User: A loop tyrosine, ringed by antibody side chains, marks this site on the F5/8 type C domain of Bombyx mori hemocytin.

The target sequence is: CTEPLGLIGELPLENIQVSSNSEEKDYLSINGNRGWKPLYNTPGWVMFDFTGPRNITGILTKGGNDGWVTSYKVLYTSDFETFNPVIDKDGKEKIFPANFDGIVSVTNEFHPPIRARYLKVLPQKWNKNIELRIEPIGC

The starting antibody Fv is: VH: QVQLVQSGAEVKKPGASVKVSCKAFGYTFTDSVIHWVRQAPGQGLEWVGWIIPKKGNTRYAQKFQGRVTMTRDTSISTAYMELSRLRSDDTAVYYCARIDLDSGIFFGSWGQGTMVTVSS VL: DIQMTQSPSSVSASVGDRVTIACQASQYIDKYVNWYQQRPGKAPQLLIYKASTLESGVPSRFSGSGSGTDFTLTINSLQPEDFATYYCQQVYTELLTFGGGTKLEIK

Predicted starting complex, target first:
Amino acid sequence: CTEPLGLIGELPLENIQVSSNSEEKDYLSINGNRGWKPLYNTPGWVMFDFTGPRNITGILTKGGNDGWVTSYKVLYTSDFETFNPVIDKDGKEKIFPANFDGIVSVTNEFHPPIRARYLKVLPQKWNKNIELRIEPIGC
Amino acid sequence: QVQLVQSGAEVKKPGASVKVSCKAFGYTFTDSVIHWVRQAPGQGLEWVGWIIPKKGNTRYAQKFQGRVTMTRDTSISTAYMELSRLRSDDTAVYYCARIDLDSGIFFGSWGQGTMVTVSS
Amino acid sequence: DIQMTQSPSSVSASVGDRVTIACQASQYIDKYVNWYQQRPGKAPQLLIYKASTLESGVPSRFSGSGSGTDFTLTINSLQPEDFATYYCQQVYTELLTFGGGTKLEIK
């Protein structure tokens, strides 16, 4: 259960929403040479609509030339009414460590896997600017 | 000290156009986003759209699509909003406001407002 | 578009009172709400951003709280200069929207 669910997995661009700069959301592709950059670092987020529930086992991220995300949180939902945070063992929103440079990928796994239609990723800290390439992983 | 200074009041007839200017002082103009917000007499605030001075790209509220054009001249740190085919319900005070891209503080600075009156 | 529903539309209160103004978003917006004060004849001024962070120079009697869809602005110990209209605004998406406003009248 490690298939690409995002742009590499051929999810249509219209199924991906971003906080701003939606004209450049194709730069979210892991295979590209640069990442998507929101107009404002706060807020910055990306949301995937998988059109039906998927088993989501992880997220792969990269940065880019003008910055990278160093941590993010994750929300998920199937009804688009109540967004549920991914929780750490202490019952608080889990903050995932992300990239350390603009080049090397970082993978974070979900234990247990998330089953949801919508996955929202919200950068919390970054170096220089938010610049993000990202691929959810699952089946 | 950040300051946004707008052009003076305008009186227009229905069907005409108006162009309001917003000159920026005290910061790097291209490091911000300029928003336009209007307020009809006795009414609330209504978002019109934004422009990014660095690249000149824009986004408009659906209500104003086809009638509003936002531009800028980075050499004089000035943003413009032009509204065409004016109607009496376009009578409002038009404000510019900025978002500082470095701090992420939304609308910490507002222009003084420009009254546009549309009367037959 | 995200609709911001603000209540009450007006309130009358006395100097020294505690006043609470509510704002509800039509969908999840995390903490991305700003609050503005607008005095008659003046441009709006930022009071609070990110739901609860006071802008520089704003008196500590102002406070904000909330996340998700439900937000409040509270004024502790109302002062005469607080006579104004207050607006919430979502800044979560690039298509910004304002609440309808709350006019605060001092008795």

How do they meet?

Advisor: Every structure and outcome here is a prediction, and none rests on a binding measurement. Numbering is sequential along each chain, and residues without a chain label are the target's.

That tyrosine, Y40, lies against heavy-chain V33, I99, L101 and F106 and hydrogen-bonds to heavy-chain H35. The light chain covers S19 to N21, T42, P43, W45, L75, F83 and K120. The start is our first reference, and any variant that beats the reference replaces it.

User: What does light-chain Y32S do?

Advisor: Predicted binding is reduced. The CDR-L1 tyrosine rests on P43, whereas the serine variant cannot be placed reliably. Serine is probably too small to cover the proline ring.

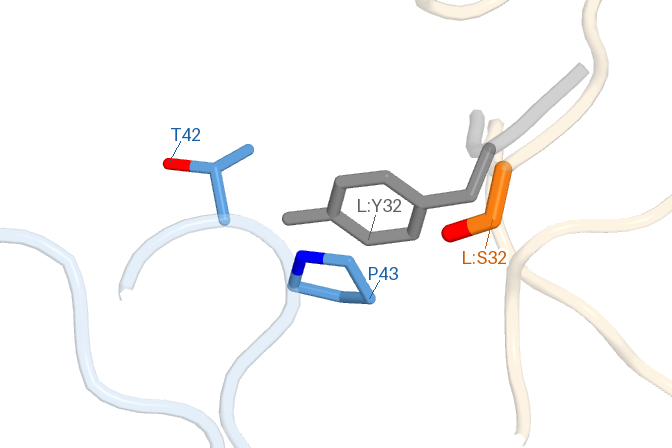
Light-chain Y32S beside T42 and P43, with the old side chain gray, the new one orange and target residues blue. Here and below, any dashes link polar atoms that lie close in one sampled model; the description keeps to bonds found in a majority of the models.

User: And heavy-chain L101Y?

Advisor: Predicted binding is unchanged. Either CDR-H3 residue touches Y40. Heavy-chain I105 gains Y40 and T42 and heavy-chain N57 bonds to E23, but heavy-chain F106 leaves Y40 and P43, so gains may offset losses.

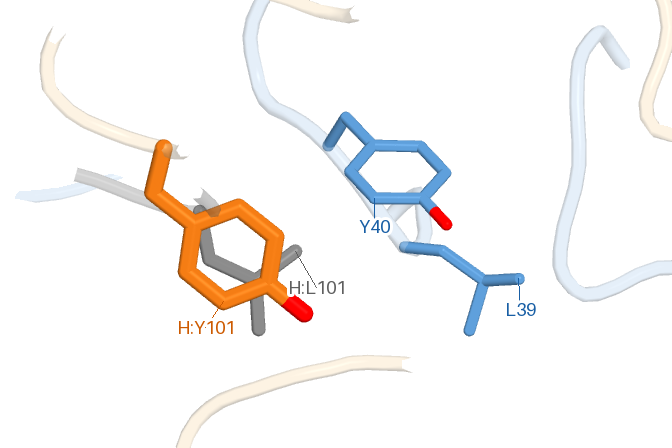
Heavy-chain L101Y near L39 and Y40.

User: What about light-chain Q27V?

Advisor: It is inferior by the score. The CDR-L1 glutamine only grazes F80, and valine yields no dependable complex. So faint a contact does not explain the decline.

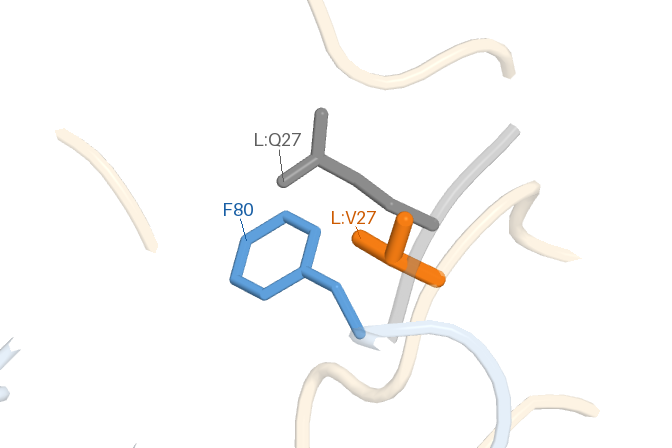
Light-chain Q27V beside F80.

User: How does light-chain E94N fare?

Advisor: Predicted binding is greatly reduced. The CDR-L3 glutamate lies against S20 and hydrogen-bonds to the backbones of S19 and N21. With asparagine the docking is uncertain, perhaps because a shorter, neutral side chain suits this polar loop poorly.

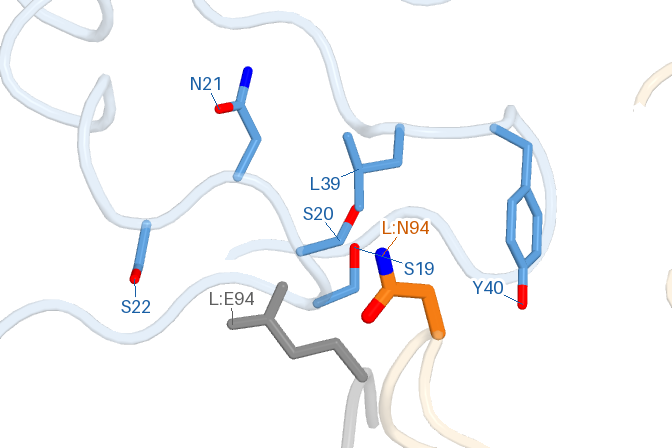
Light-chain E94N with S19 to S22, L39 and Y40.

User: And heavy-chain L101M?

Advisor: It is level with the reference by the score. Methionine keeps the Y40 contact while neighboring contacts shuffle. As with tyrosine, the position seems to accept another sizable hydrophobic group.

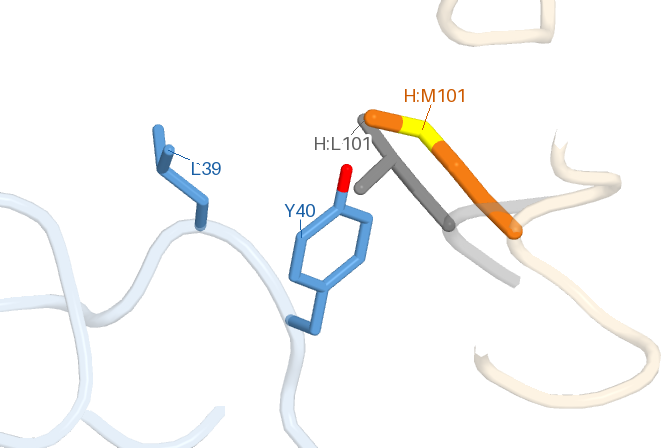
Heavy-chain L101M near L39 and Y40.

User: What happens with light-chain Y28V?

Advisor: Predicted binding is reduced. This CDR-L1 ring lies across L75 and F83, and the valine variant has no trustworthy placement. Valine is hydrophobic too, but probably cannot span the patch.

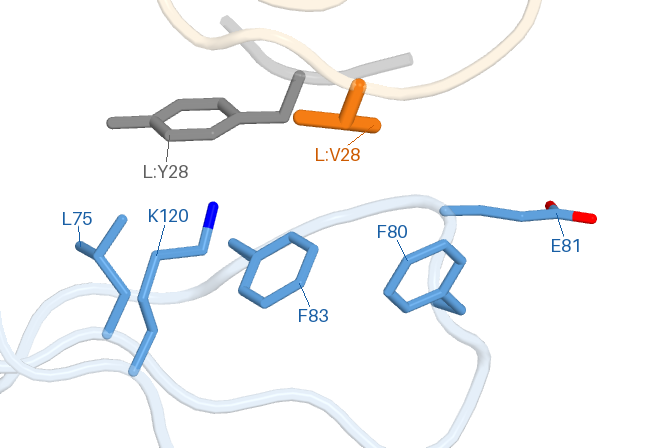
Light-chain Y28V with L75, F80 and F83.

User: And heavy-chain I52V?

Advisor: Predicted binding is improved, and this becomes the reference. Both CDR-H2 residues touch L39. Removing one carbon may ease the fit, although the contacts show no cause.

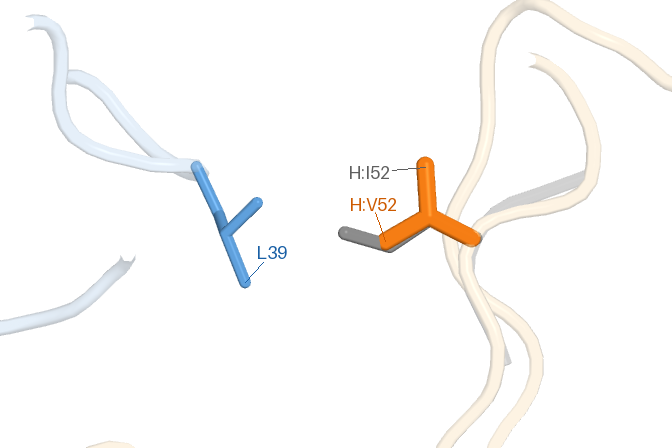
Heavy-chain I52V beside L39.

User: What does light-chain Y32F do?

Advisor: It leaves predicted binding unchanged. Both rings cover T42 and P43, though some contacts shift elsewhere. Together with the serine trial, this suggests that the ring matters more than its hydroxyl.

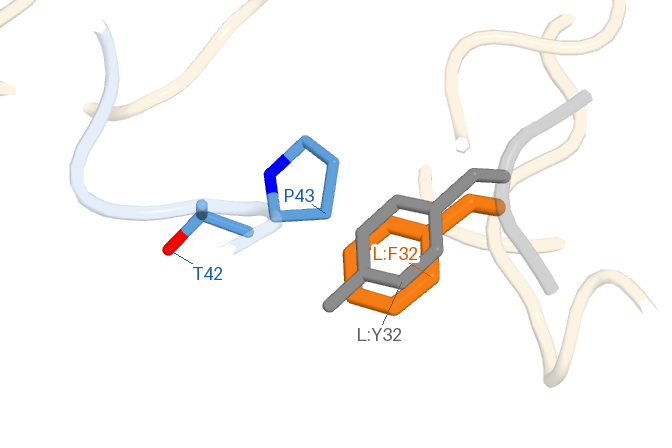
Light-chain Y32F beside T42 and P43.

User: How about heavy-chain F106W?

Advisor: The variant is inferior by the score. Tryptophan keeps this CDR-H3 position on Y40 and P43 and adds a hydrogen bond to the T42 backbone, but heavy-chain L101 loses Y40. The larger ring may displace its neighbor at a cost the new bond cannot repay.

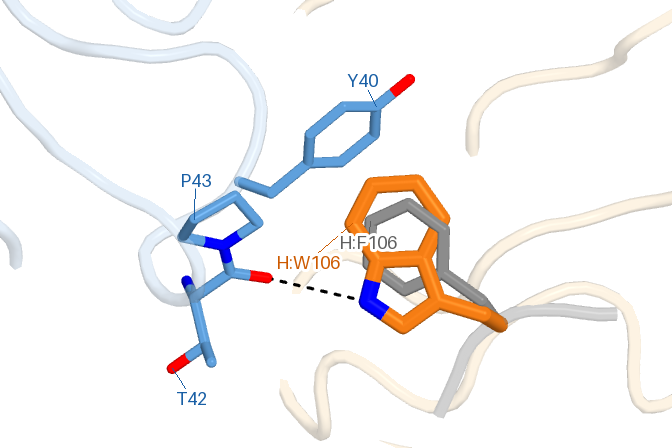
Heavy-chain F106W with Y40, T42 and P43.

User: And heavy-chain I99G?

Advisor: Predicted binding is unchanged. Glycine gives up most of isoleucine's contact with Y40, and other losses include the salt bridge from heavy-chain K55 to E24. However, heavy-chain I105 gains Y40 and a backbone hydrogen bond with T42, so CDR-H3 may compensate by rearranging.

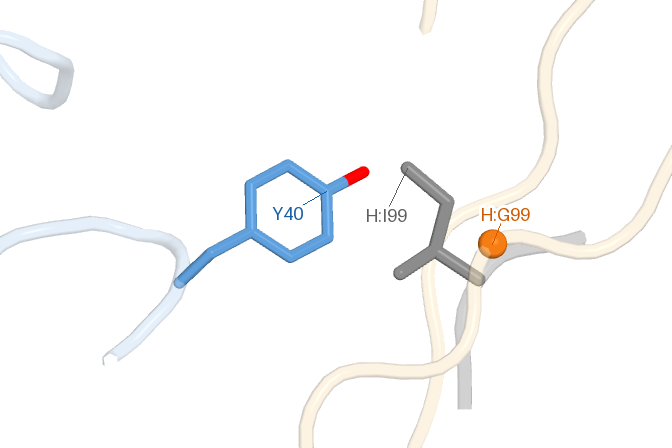
Heavy-chain I99G beside Y40.

User: What about light-chain E94D?

Advisor: It ties by the score, so glutamate stays. Aspartate retains the S19, S20 and N21 contacts, loses a hydrogen bond to S22 and reaches L39. New hydrogen bonds from heavy-chain L101 and D102 to N41 may balance losses here and elsewhere.

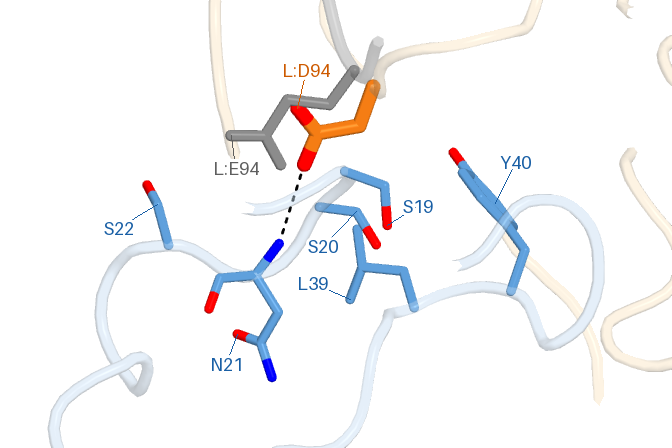
Light-chain E94D with S19 to S22, L39 and Y40.

User: And light-chain D30E?

Advisor: This substitution is superior by the score and joins the reference. Both CDR-L1 acids form a salt bridge with K73. Glutamate's extra methylene may let the charges meet with less strain.

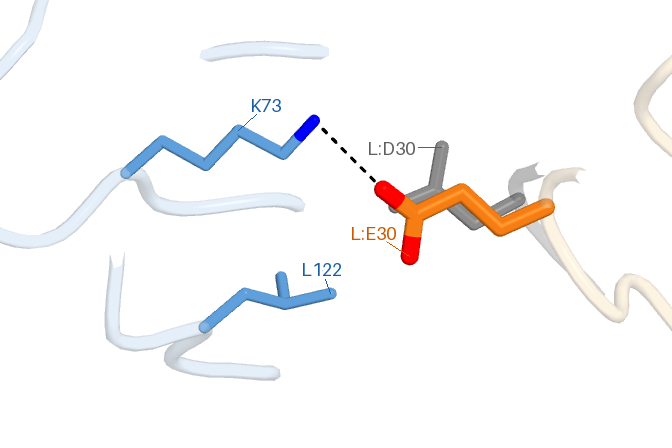
Light-chain D30E near K73 and L122.

User: How does heavy-chain K55S fare?

Advisor: Predicted binding is slightly reduced. The CDR-H2 lysine pairs with E24, while serine makes no lasting contact. The small cost would fit a salt bridge weakened by surrounding water.

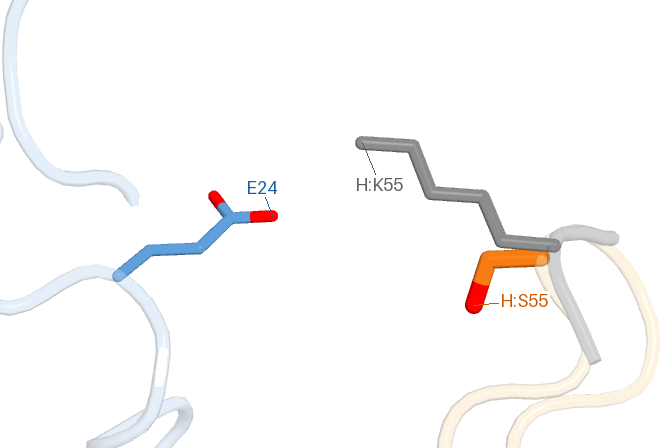
Heavy-chain K55S beside E24.

User: What does light-chain T93Y do?

Advisor: Predicted binding is improved, and the substitution is carried forward. Threonine at this CDR-L3 position touches W45, and tyrosine keeps that contact while extending to Q17. The broader packing surface probably accounts for the gain.

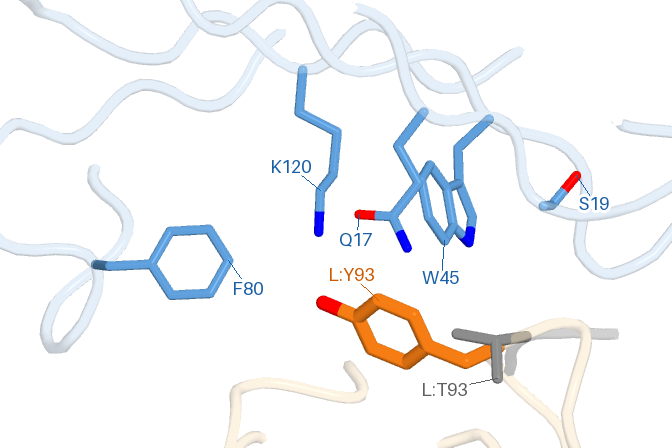
Light-chain T93Y with Q17, S19 and W45.

User: And heavy-chain F106M?

Advisor: By the score, it is inferior. Methionine holds Y40 but loses P43. Light-chain Y28 also leaves F83, and heavy-chain K55 approaches the similarly charged R34. Since tryptophan falls short too, phenylalanine's particular size and shape seem to suit this spot.

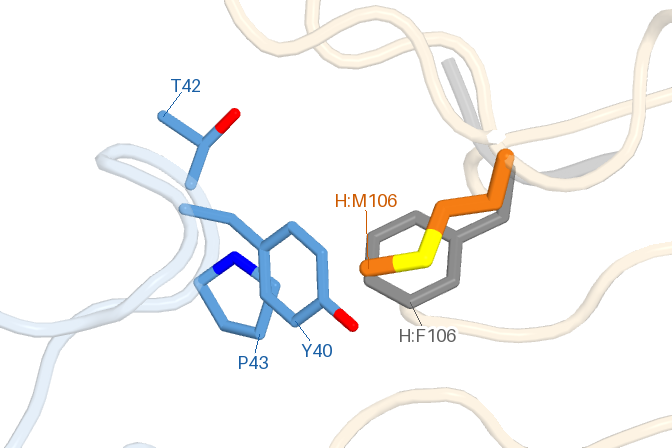
Heavy-chain F106M with Y40, T42 and P43.

User: What about light-chain Y93N?

Advisor: Predicted binding is sharply reduced. Asparagine merely brushes S19 and W45, where tyrosine covers Q17 and W45. Hydrogen bonds to S22 and the contact of light-chain Q27 with F80 also disappear, suggesting that the ring steadies its surroundings.

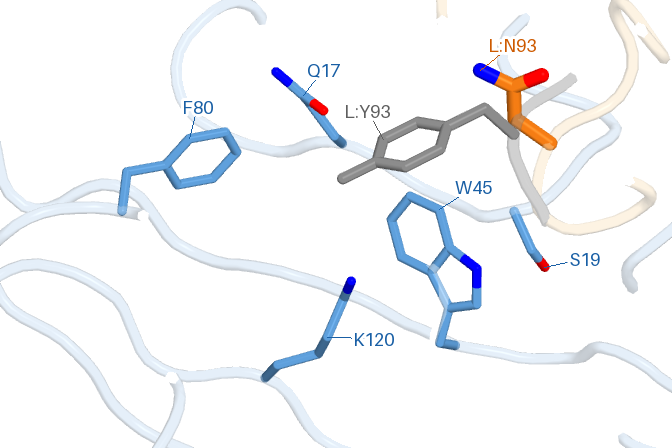
Light-chain Y93N with Q17, S19 and W45.

User: How does light-chain E94D fare on the present reference?

Advisor: Here it is far inferior by the score. Aspartate keeps S19 and S20 but loses glutamate's hydrogen bonds to the S22 backbone and side chain, while light-chain Q27 and Y28 lose F80 and F83, respectively. The reference has gained light-chain D30E+T93Y since the earlier tie, and may now be less able to adjust to a shorter acid.

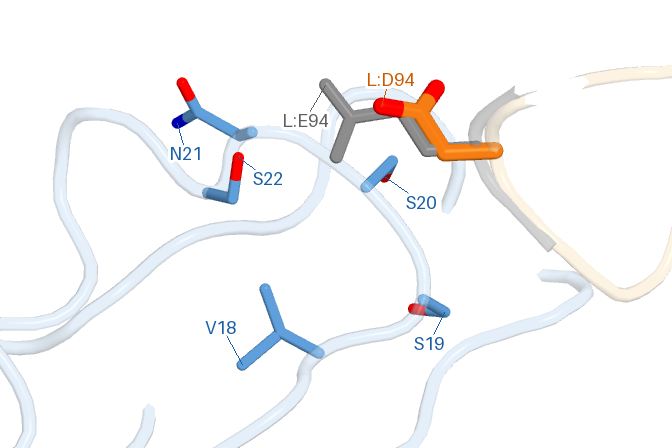
Light-chain E94D with V18 to S22.

User: And heavy-chain V33W?

Advisor: Predicted binding is greatly reduced. The CDR-H1 valine sits against Y40, and no reliable arrangement emerges with tryptophan. Its bulky indole probably takes space that Y40 needs.

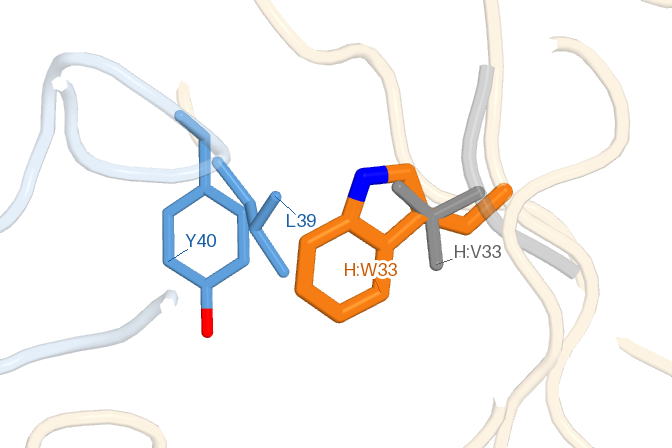
Heavy-chain V33W near L39 and Y40.

User: Which design ranks highest overall?

Advisor: The one combining heavy-chain I52V with light-chain D30E+T93Y. It is far superior to the start by the score, and its interface is predicted with moderate confidence.

Its sequence is: VH: QVQLVQSGAEVKKPGASVKVSCKAFGYTFTDSVIHWVRQAPGQGLEWVGWIVPKKGNTRYAQKFQGRVTMTRDTSISTAYMELSRLRSDDTAVYYCARIDLDSGIFFGSWGQGTMVTVSS VL: DIQMTQSPSSVSASVGDRVTIACQASQYIEKYVNWYQQRPGKAPQLLIYKASTLESGVPSRFSGSGSGTDFTLTINSLQPEDFATYYCQQVYYELLTFGGGTKLEIK

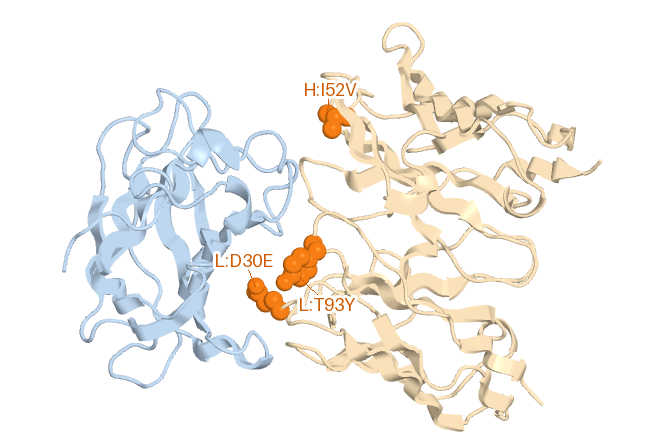
The whole final complex, with the target pale blue, the binder pale orange and side chains that differ from the start as orange spheres.

User: What does this target want from a binder?

Advisor: The predictions favor a fitted hydrophobic pocket around Y40, with compact heavy-chain V33, a hydrogen bond from heavy-chain H35, and heavy-chain F106 bridging to P43. Heavy-chain positions 99 and 101 are more forgiving. Nearby, heavy-chain W50 covers L39, and valine outranks isoleucine at heavy-chain 52.

They also favor aromatic rings at light-chain 28 for L75 and F83, light-chain 32 for P43, and light-chain 93 for Q17 and W45. Light-chain Y92 contacts W45 and K120, though no trial varies it. Glutamate is preferred at light-chain 30 for K73 and at light-chain 94 for the S19 to S22 loop, while heavy-chain K55 adds a little opposite E24.

The predictions disfavor tryptophan at heavy-chain 33 or 106, methionine at heavy-chain 106, valine at light-chain 27, small replacements for the light-chain rings, and shortening light-chain E94. A substitution tolerated in one design may prove costly once its neighbors change.